# Minibinder design against a TusA-related sulfurtransferase

A tyrosine was the only aromatic residue at this site on the TusA-related sulfurtransferase from Clostridiaceae. Around it lay a mostly helical surface of aliphatic, small polar and charged side chains.

Target sequence: MSDYSLDIQGNITLSDYSIIEDYMRIVGNRDKITISLQDKSPEEMEMICEILNRDNFEIKSAGGCQDGKLFIEAFKKN

Starting minibinder, 94 residues: SEIVRITIREFVKLAKRYAKENGLDFNFDVEELADDPELGIDEIFEVPASKLEKKIRWAIPMEPSMREEVKNAGPAEAREIKRGFVRFIRALLQ

This is the structural model for those sequences.
């Protein structure tokens, strides 16, 4: 079981999506990914969560705690 | 609970119309990639009608960002960036 981290700052761009897609390809079954989003909207977080769900990830937590920082914690289902 | 059957080609057309109606910047020509069978621009997806506008709103700002990247790319790299945008749209519709 591996634990991957990704930190995105600014508006989500196509390049950011490409990086997320690459991580989704290398994350194995039951591995965990944590995505940190700085200065993002809840709509942008929702987009990423939906993409993860489509790609067989389970969202364990998604939300913010302070100063425009949002977190997504997900693991790949078998 | 109403389902819309839609292709990437049709989705791009709807996004262009939505952007025009709302004064947003979106200018993508999917036809220049039509010869790539791996992109599946005419594959039919079933999307809940209630989610379609949200997916359009997600796609629209990515296109200007992509255009800025394409500006400084050679022809081969530009084509790959555009294919990446089509794959992103595909992910939204799946």
């Amino acid at each position: 079981m591996s634990d991957y981290s990704l930190d995105i700052q600014g508006n989500i761009t196509l390049s950011d999506y490409s990086i997320i897609e690459d991580y989704m390809r290398i994350v194995g079954n039951r591995d965990k990914i944590t995505i940190s989003l700085q200065d993002k909207s809840p709509e942008e977080m929702e987009m990423i969560c939906e993409i993860l769900n489509r790609d067989n990830f389970e969202i364990k937590s998604a939300g913010g705690c302070q100063d425009g920082k949002l977190f997504i914690e997900a693991f790949k289902k078998n | 609970s109403e389902i819309v059957r839609i292709t990437i080609r049709e989705f791009v057309k709807l996004a262009k119309r939505y952007a025009k109606e709302n004064g947003l910047d979106f200018n993508f020509d999917v036809e220049e990639l039509a010869d790539d069978p791996e992109l599946g621009i005419d594959e039919i997806f079933e999307v809940p009608a209630s989610k379609l506008e949200k997916k359009i709103r997600w796609a629209i700002p990515m296109e200007p960002s992509m255009r800025e990247e394409v500006k400084n790319a050679g022809p081969a790299e530009a084509r790959e960036i555009k294919r990446g945008f089509v794959r992103f749209i595909r992910a939204l519709l799946q």

All structures and binding outcomes here were computational predictions, not measurements. At each step a script mutated the baseline, meaning the design with the best computed binding so far.

## Step 1: Phe88Asn

Binder Phe88, in helix 3, became asparagine. Its original partners were unknown, because the starting design could not be placed reliably on the target. The variant scored below the baseline and was dropped. It had no reliable placement either, so contacts could not explain the decline.

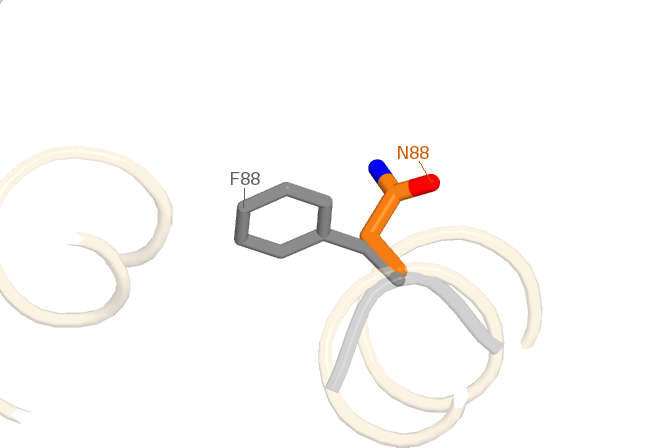
Phe88Asn, with the old binder laid onto the new pose and no target residue near enough to draw; close-ups show old side chains in gray, new ones in orange and target residues in blue. In every panel, a dashed line is a polar contact in that particular model; some don't hold up in repeat predictions, and the text doesn't count them.

## Step 2: Lys51Gln

Glutamine replaced Lys51 in binder helix 2, whose contacts were likewise unknown. Computed binding stayed about level, and the starting design remained the baseline. Gln51 formed no consistent contact with the target.

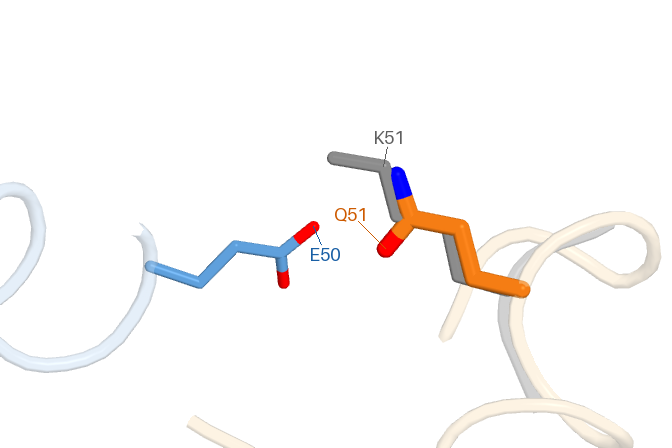
Lys51Gln, shown with target Glu50.

## Step 3: Lys51Gln and Gly84Ala

Lys51Gln was paired with Gly84Ala in binder helix 3, again with no known partners for the old residues. The calculation favored the pair, which became the baseline. Gln51 still had no regular partner, while Ala84 grazed target Leu14 and Ser18. Since Lys51Gln alone had been neutral, alanine probably made the difference, perhaps by steadying the helix where glycine had left it flexible.

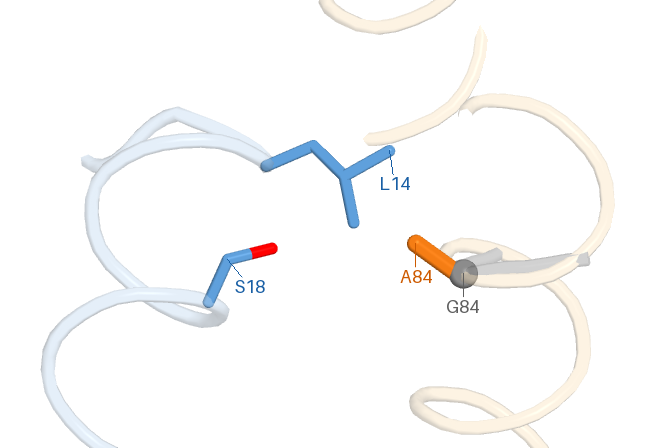
Gly84Ala, shown with target Leu14 and Ser18.

## Step 4: Ile81Phe and Gln94Asp

Binder Ile81, in helix 3, had brushed target Leu14, and the terminal loop residue Gln94 had made a backbone hydrogen bond to target Arg54. With phenylalanine and aspartate in their places, the design scored about the same and was not kept. Phe81 rested against Leu14, and Asp94 lay against Arg54 while preserving the bond. However, binder Ser65 lost its hydrogen bond to the Leu14 backbone, which may have offset the added packing.

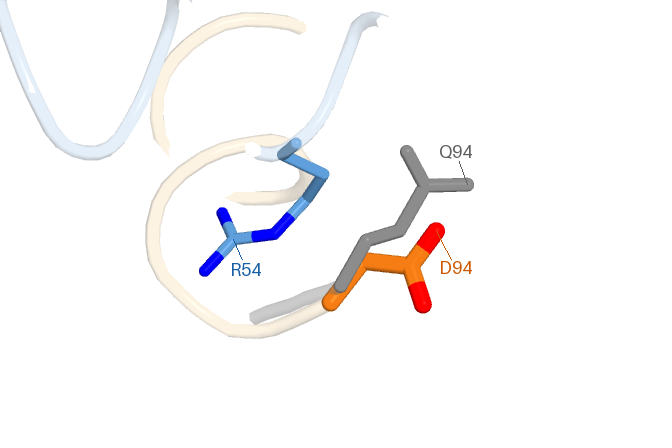
Gln94Asp, shown with target Arg54.

## Step 5: Glu69Leu

Leucine replaced Glu69 in binder helix 2, which had hydrogen-bonded to the side chain and backbone of target Ser15. Computed binding went up sharply, and the mutation was carried forward. Leu69 made only light contact with target Leu14 and Ser15. A likely reason was that holding a carboxylate beside nonpolar Leu14 cost more in lost hydration than its hydrogen bonds returned.

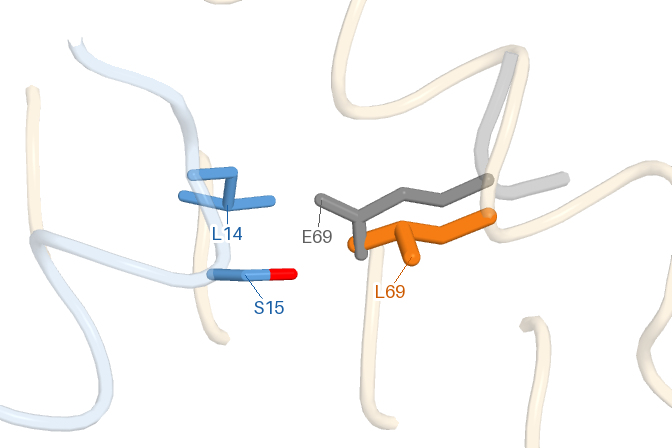
Glu69Leu, shown with target Leu14 and Ser15.

## Step 6: Thr7Ser

Thr7, a binder loop residue with no lasting target contact, became serine. The calculation was essentially indifferent, and the baseline stood. Ser7 did not engage the target either, so the missing methyl group apparently mattered little.

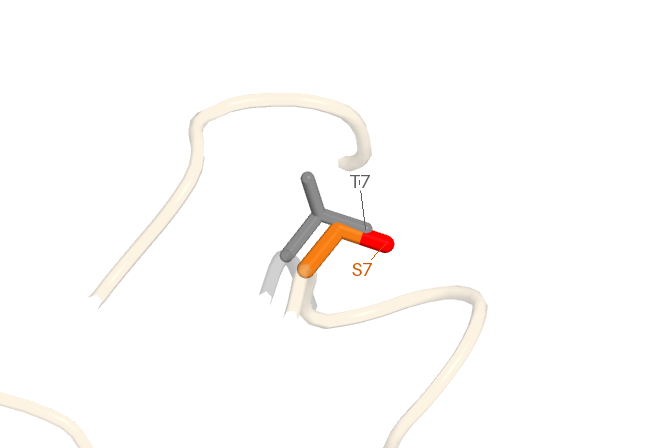
Thr7Ser, with no target residue near enough to draw.

## Step 7: Glu21Lys and Leu69Glu

The binder's own Glu21, in helix 1 and without a regular target partner, became lysine. Leu69, lightly touching target Leu14 and Ser15, reverted to glutamate. The modelled interface deteriorated greatly, and the pair was discarded. Lys21 found no partner, while Glu69 recovered its hydrogen bonds to Ser15. Given step 5, the reversion was the probable cause, although an effect of Lys21 could not be excluded.

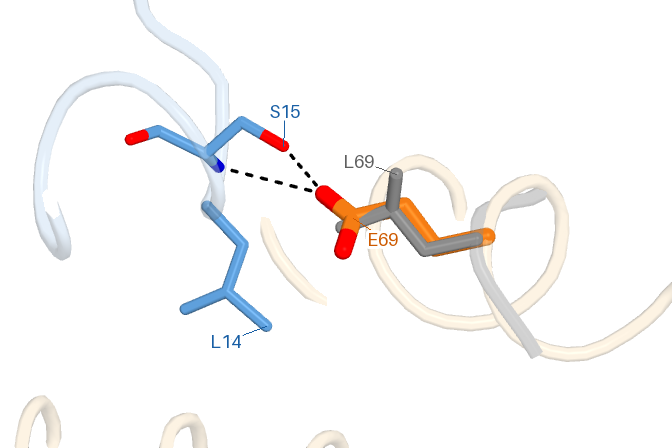
Leu69Glu, shown with target Leu14 and Ser15.

## Step 8: Met62Trp and Arg87Tyr

Tryptophan replaced Met62 of binder helix 2, which had nestled against target Ile12, Thr13 and Leu14. Tyrosine replaced Arg87 of helix 3, which had lain along target Glu21 in a salt bridge. The variant scored far below the baseline and was rejected. No dependable binding arrangement emerged. The rigid indole may have crowded a space suited to flexible methionine, and tyrosine could not supply the charge, but the two effects were not separated.

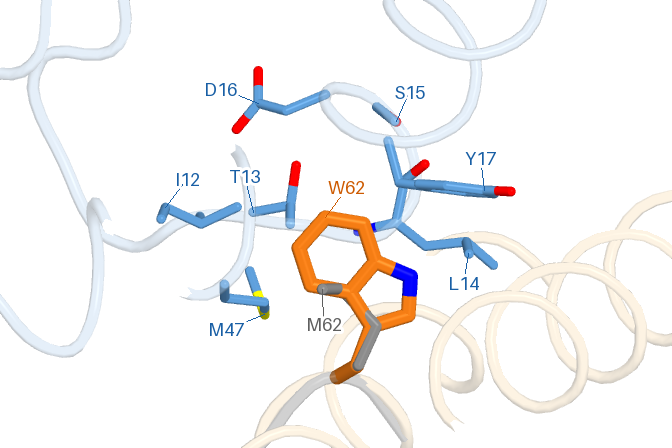
Met62Trp laid onto the earlier design's pose, with target residues including Ile12, Thr13, Leu14, Tyr17 and Met47.

## Step 9: Lys54Met

Lys54 in binder helix 2, salt-bridged to target Glu46 and Glu50, became methionine. Computed binding went down steeply, so lysine stayed. Met54 only skimmed Glu46, and binder Ala91 lost its packing against target Tyr17. Because methionine has a similar length but no charge, the result suggested that this acidic patch needed a positive partner.

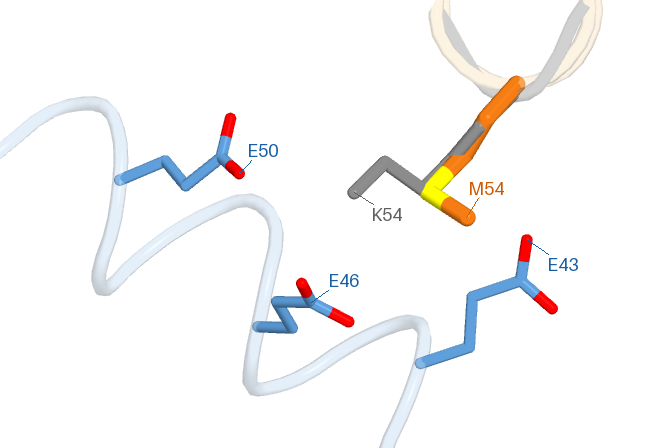
Lys54Met, shown with target Glu43, Glu46 and Glu50.

## Step 10: Ala91Leu

Leucine replaced Ala91 of binder helix 3, which had sat against target Tyr17 and Ile51. The calculation strongly disfavored the mutation, and it was dropped. The binder could no longer be placed with confidence. Alanine probably allowed a close approach that left no room for leucine, however suitable its nonpolar chemistry.

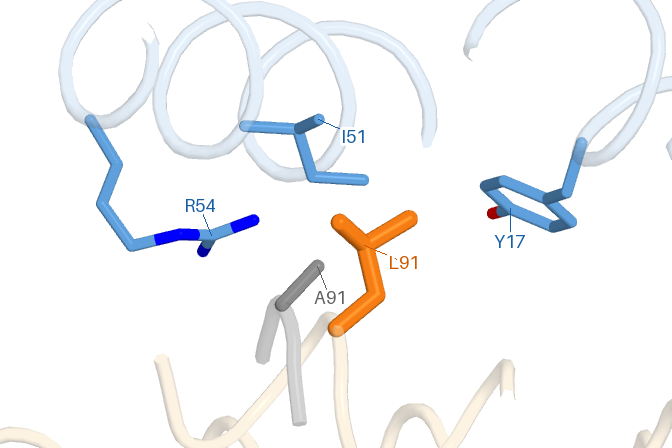
Ala91Leu, shown with target Tyr17, Ile51 and Arg54.

## Step 11: Lys54Gly and Leu92Ile

Binder Lys54, the partner of target Glu46 and Glu50, became glycine, and Leu92, which leaned on target Ile51 from helix 3, became isoleucine. This design scored far below the baseline and was set aside. Its position on the target was uncertain. Losing the charge could have sufficed, as step 9 suggested, but glycine and beta-branched isoleucine might also have weakened their helices.

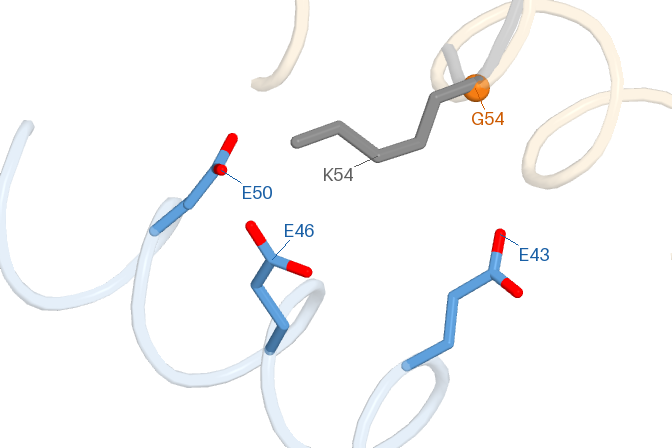
Lys54Gly laid onto the earlier design's pose, with target Glu43, Glu46 and Glu50.

## Step 12: Ala84Glu and Phe88Val

In binder helix 3, glutamate replaced Ala84, which had lightly touched target Leu14, Tyr17 and Ser18. Valine replaced Phe88, which had pressed against target Tyr17, Met47 and Ile51. The modelled interface deteriorated severely, and neither mutation was kept. No trustworthy contacts could be assigned. Valine may have left the hydrophobic patch underfilled, and glutamate may have brought charge too near it; their shares were unresolved.

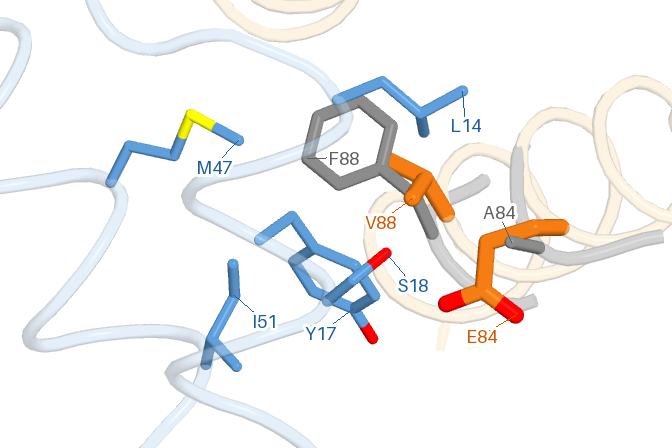
Phe88Val and Ala84Glu, shown with target Leu14, Tyr17, Ser18, Met47 and Ile51.

## Step 13: Arg57Ala

Arg57 of binder helix 2, in a salt bridge with target Glu43, was shortened to alanine. Computed binding hardly moved, and the baseline kept its arginine. Ala57 had no persistent target contact, and binder Lys55 came near the similarly charged target Arg54. This bridge appeared dispensable, unlike those of binder Lys54, though the contacts did not show why.

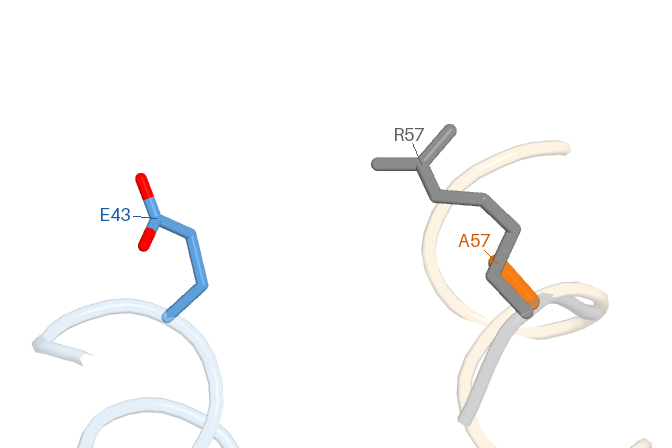
Arg57Ala, shown with target Glu43.

## Step 14: Pro61Asn

Asparagine replaced Pro61, which lay in binder helix 2 without consistently touching the target. The variant scored above the baseline and took its place. Asn61 had no regular partner either, so direct contacts did not explain the gain. Proline lacks the backbone amide hydrogen used in helical bonding, and removing it may have helped the helix present neighboring Trp58 and Met62.

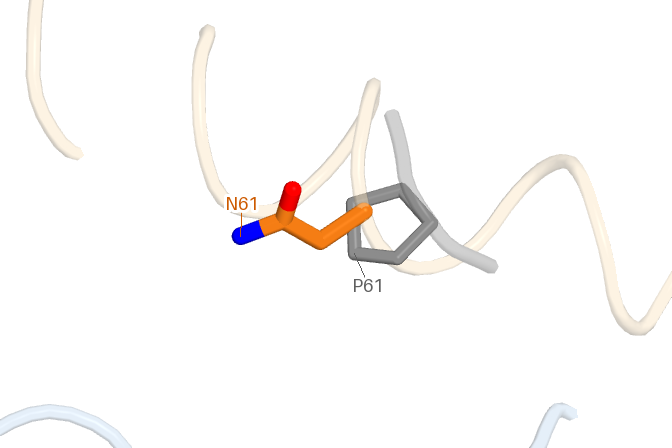
Pro61Asn, with no target residue near enough to draw.

## Step 15: Ser65Glu and Ala84Glu

Binder Ser65 and Ala84 both became glutamate. From helix 2, Ser65 had rested on target Thr13 and hydrogen-bonded to the Leu14 backbone, while Ala84 had grazed target Leu14 and Ser18. The pair was heavily disfavored by the calculation and discarded. The model gave no reliable placement. Charge near Leu14 was a plausible cause, echoing binder Glu69, but neither mutation was tested alone.

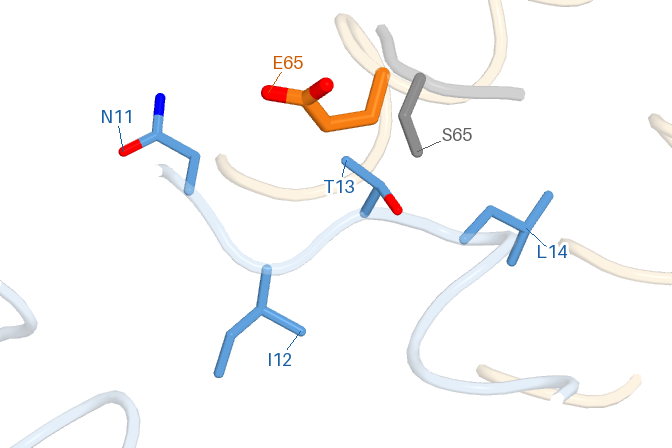
Ser65Glu, shown with target Asn11, Ile12, Thr13 and Leu14.

## Step 16: Trp58Lys

Lysine replaced Trp58 of binder helix 2, whose ring had spread across target Glu43, Glu46, Met47 and Glu50. Computed binding went down by a wide margin, and tryptophan was retained. The variant had no well-defined binding position. Despite the surrounding acids, this spot seemed to need a broad surface covering Met47 and the glutamates' carbon chains, which lysine could not provide.

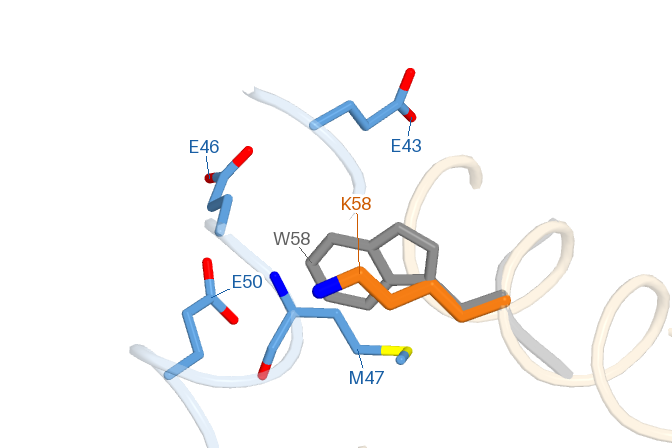
Trp58Lys laid onto the earlier design's pose, with target Glu43, Glu46, Met47 and Glu50.

## Step 17: Ala84Lys

Binder Ala84, in glancing contact with target Leu14 and Ser18, became lysine. The design scored about level with the baseline and was not adopted. Lys84 hydrogen-bonded to Ser18, so the position had room for a long side chain. Alanine and lysine both suit helices better than glycine, consistent with the explanation offered in step 3.

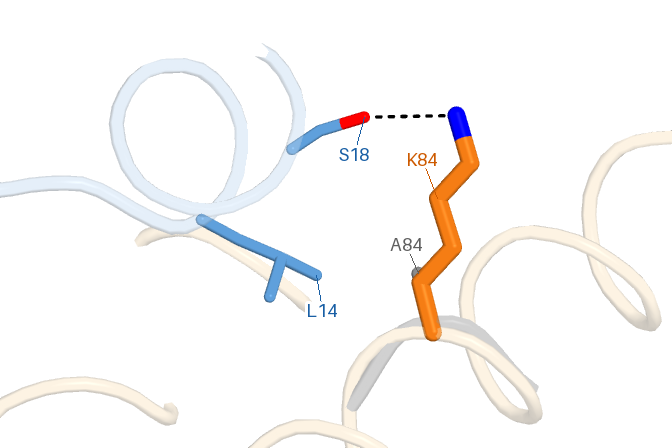
Ala84Lys, shown with target Leu14 and Ser18.

## The resulting design

The best design was the baseline set in step 14, carrying Lys51Gln, Pro61Asn, Glu69Leu and Gly84Ala. It scored far above the start, and its interface was predicted with confidence.

Final sequence: SEIVRITIREFVKLAKRYAKENGLDFNFDVEELADDPELGIDEIFEVPASQLEKKIRWAINMEPSMRELVKNAGPAEAREIKRAFVRFIRALLQ

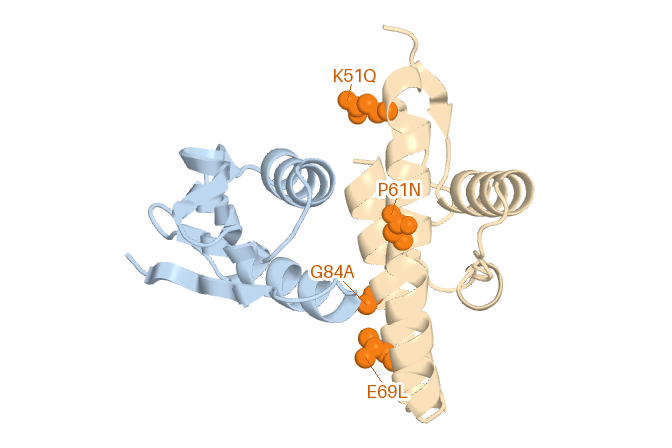
The whole final complex, with the target in pale blue, the binder in pale orange and side chains that differ from the start as orange spheres.

## What the predictions favored

The predictions favored nonpolar surroundings for target Leu14, supplied by binder Met62, Met66, Leu69 and Phe85. Position 69 gave the clearest evidence, with leucine strongly preferred to a hydrogen-bonding glutamate. Nearby, the small binder Ser65 bonded to the target backbone.

Around target Met47, the favored design presented the aromatic rings of Trp58 and Phe88, the latter also reaching target Tyr17 and Ile51. Position 91 did far better with alanine than with the larger leucine. A positive charge at binder position 54, facing target Glu46 and Glu50, appeared essential, whereas Arg57 was expendable. Binder Lys55 and Arg87 also formed salt bridges, to target Glu50 and Glu21 respectively, but were never tested alone.

The calculations also preferred asparagine to proline at binder position 61 and alanine to glycine at 84, probably for sounder helices. They argued against glutamate at 69, added bulk at 91, and loss of the charge at 54 or the rings at 58 and 88. On the weaker evidence of paired mutations, they also discouraged glutamate at 65 or 84 and aromatic replacements at 62 or 87.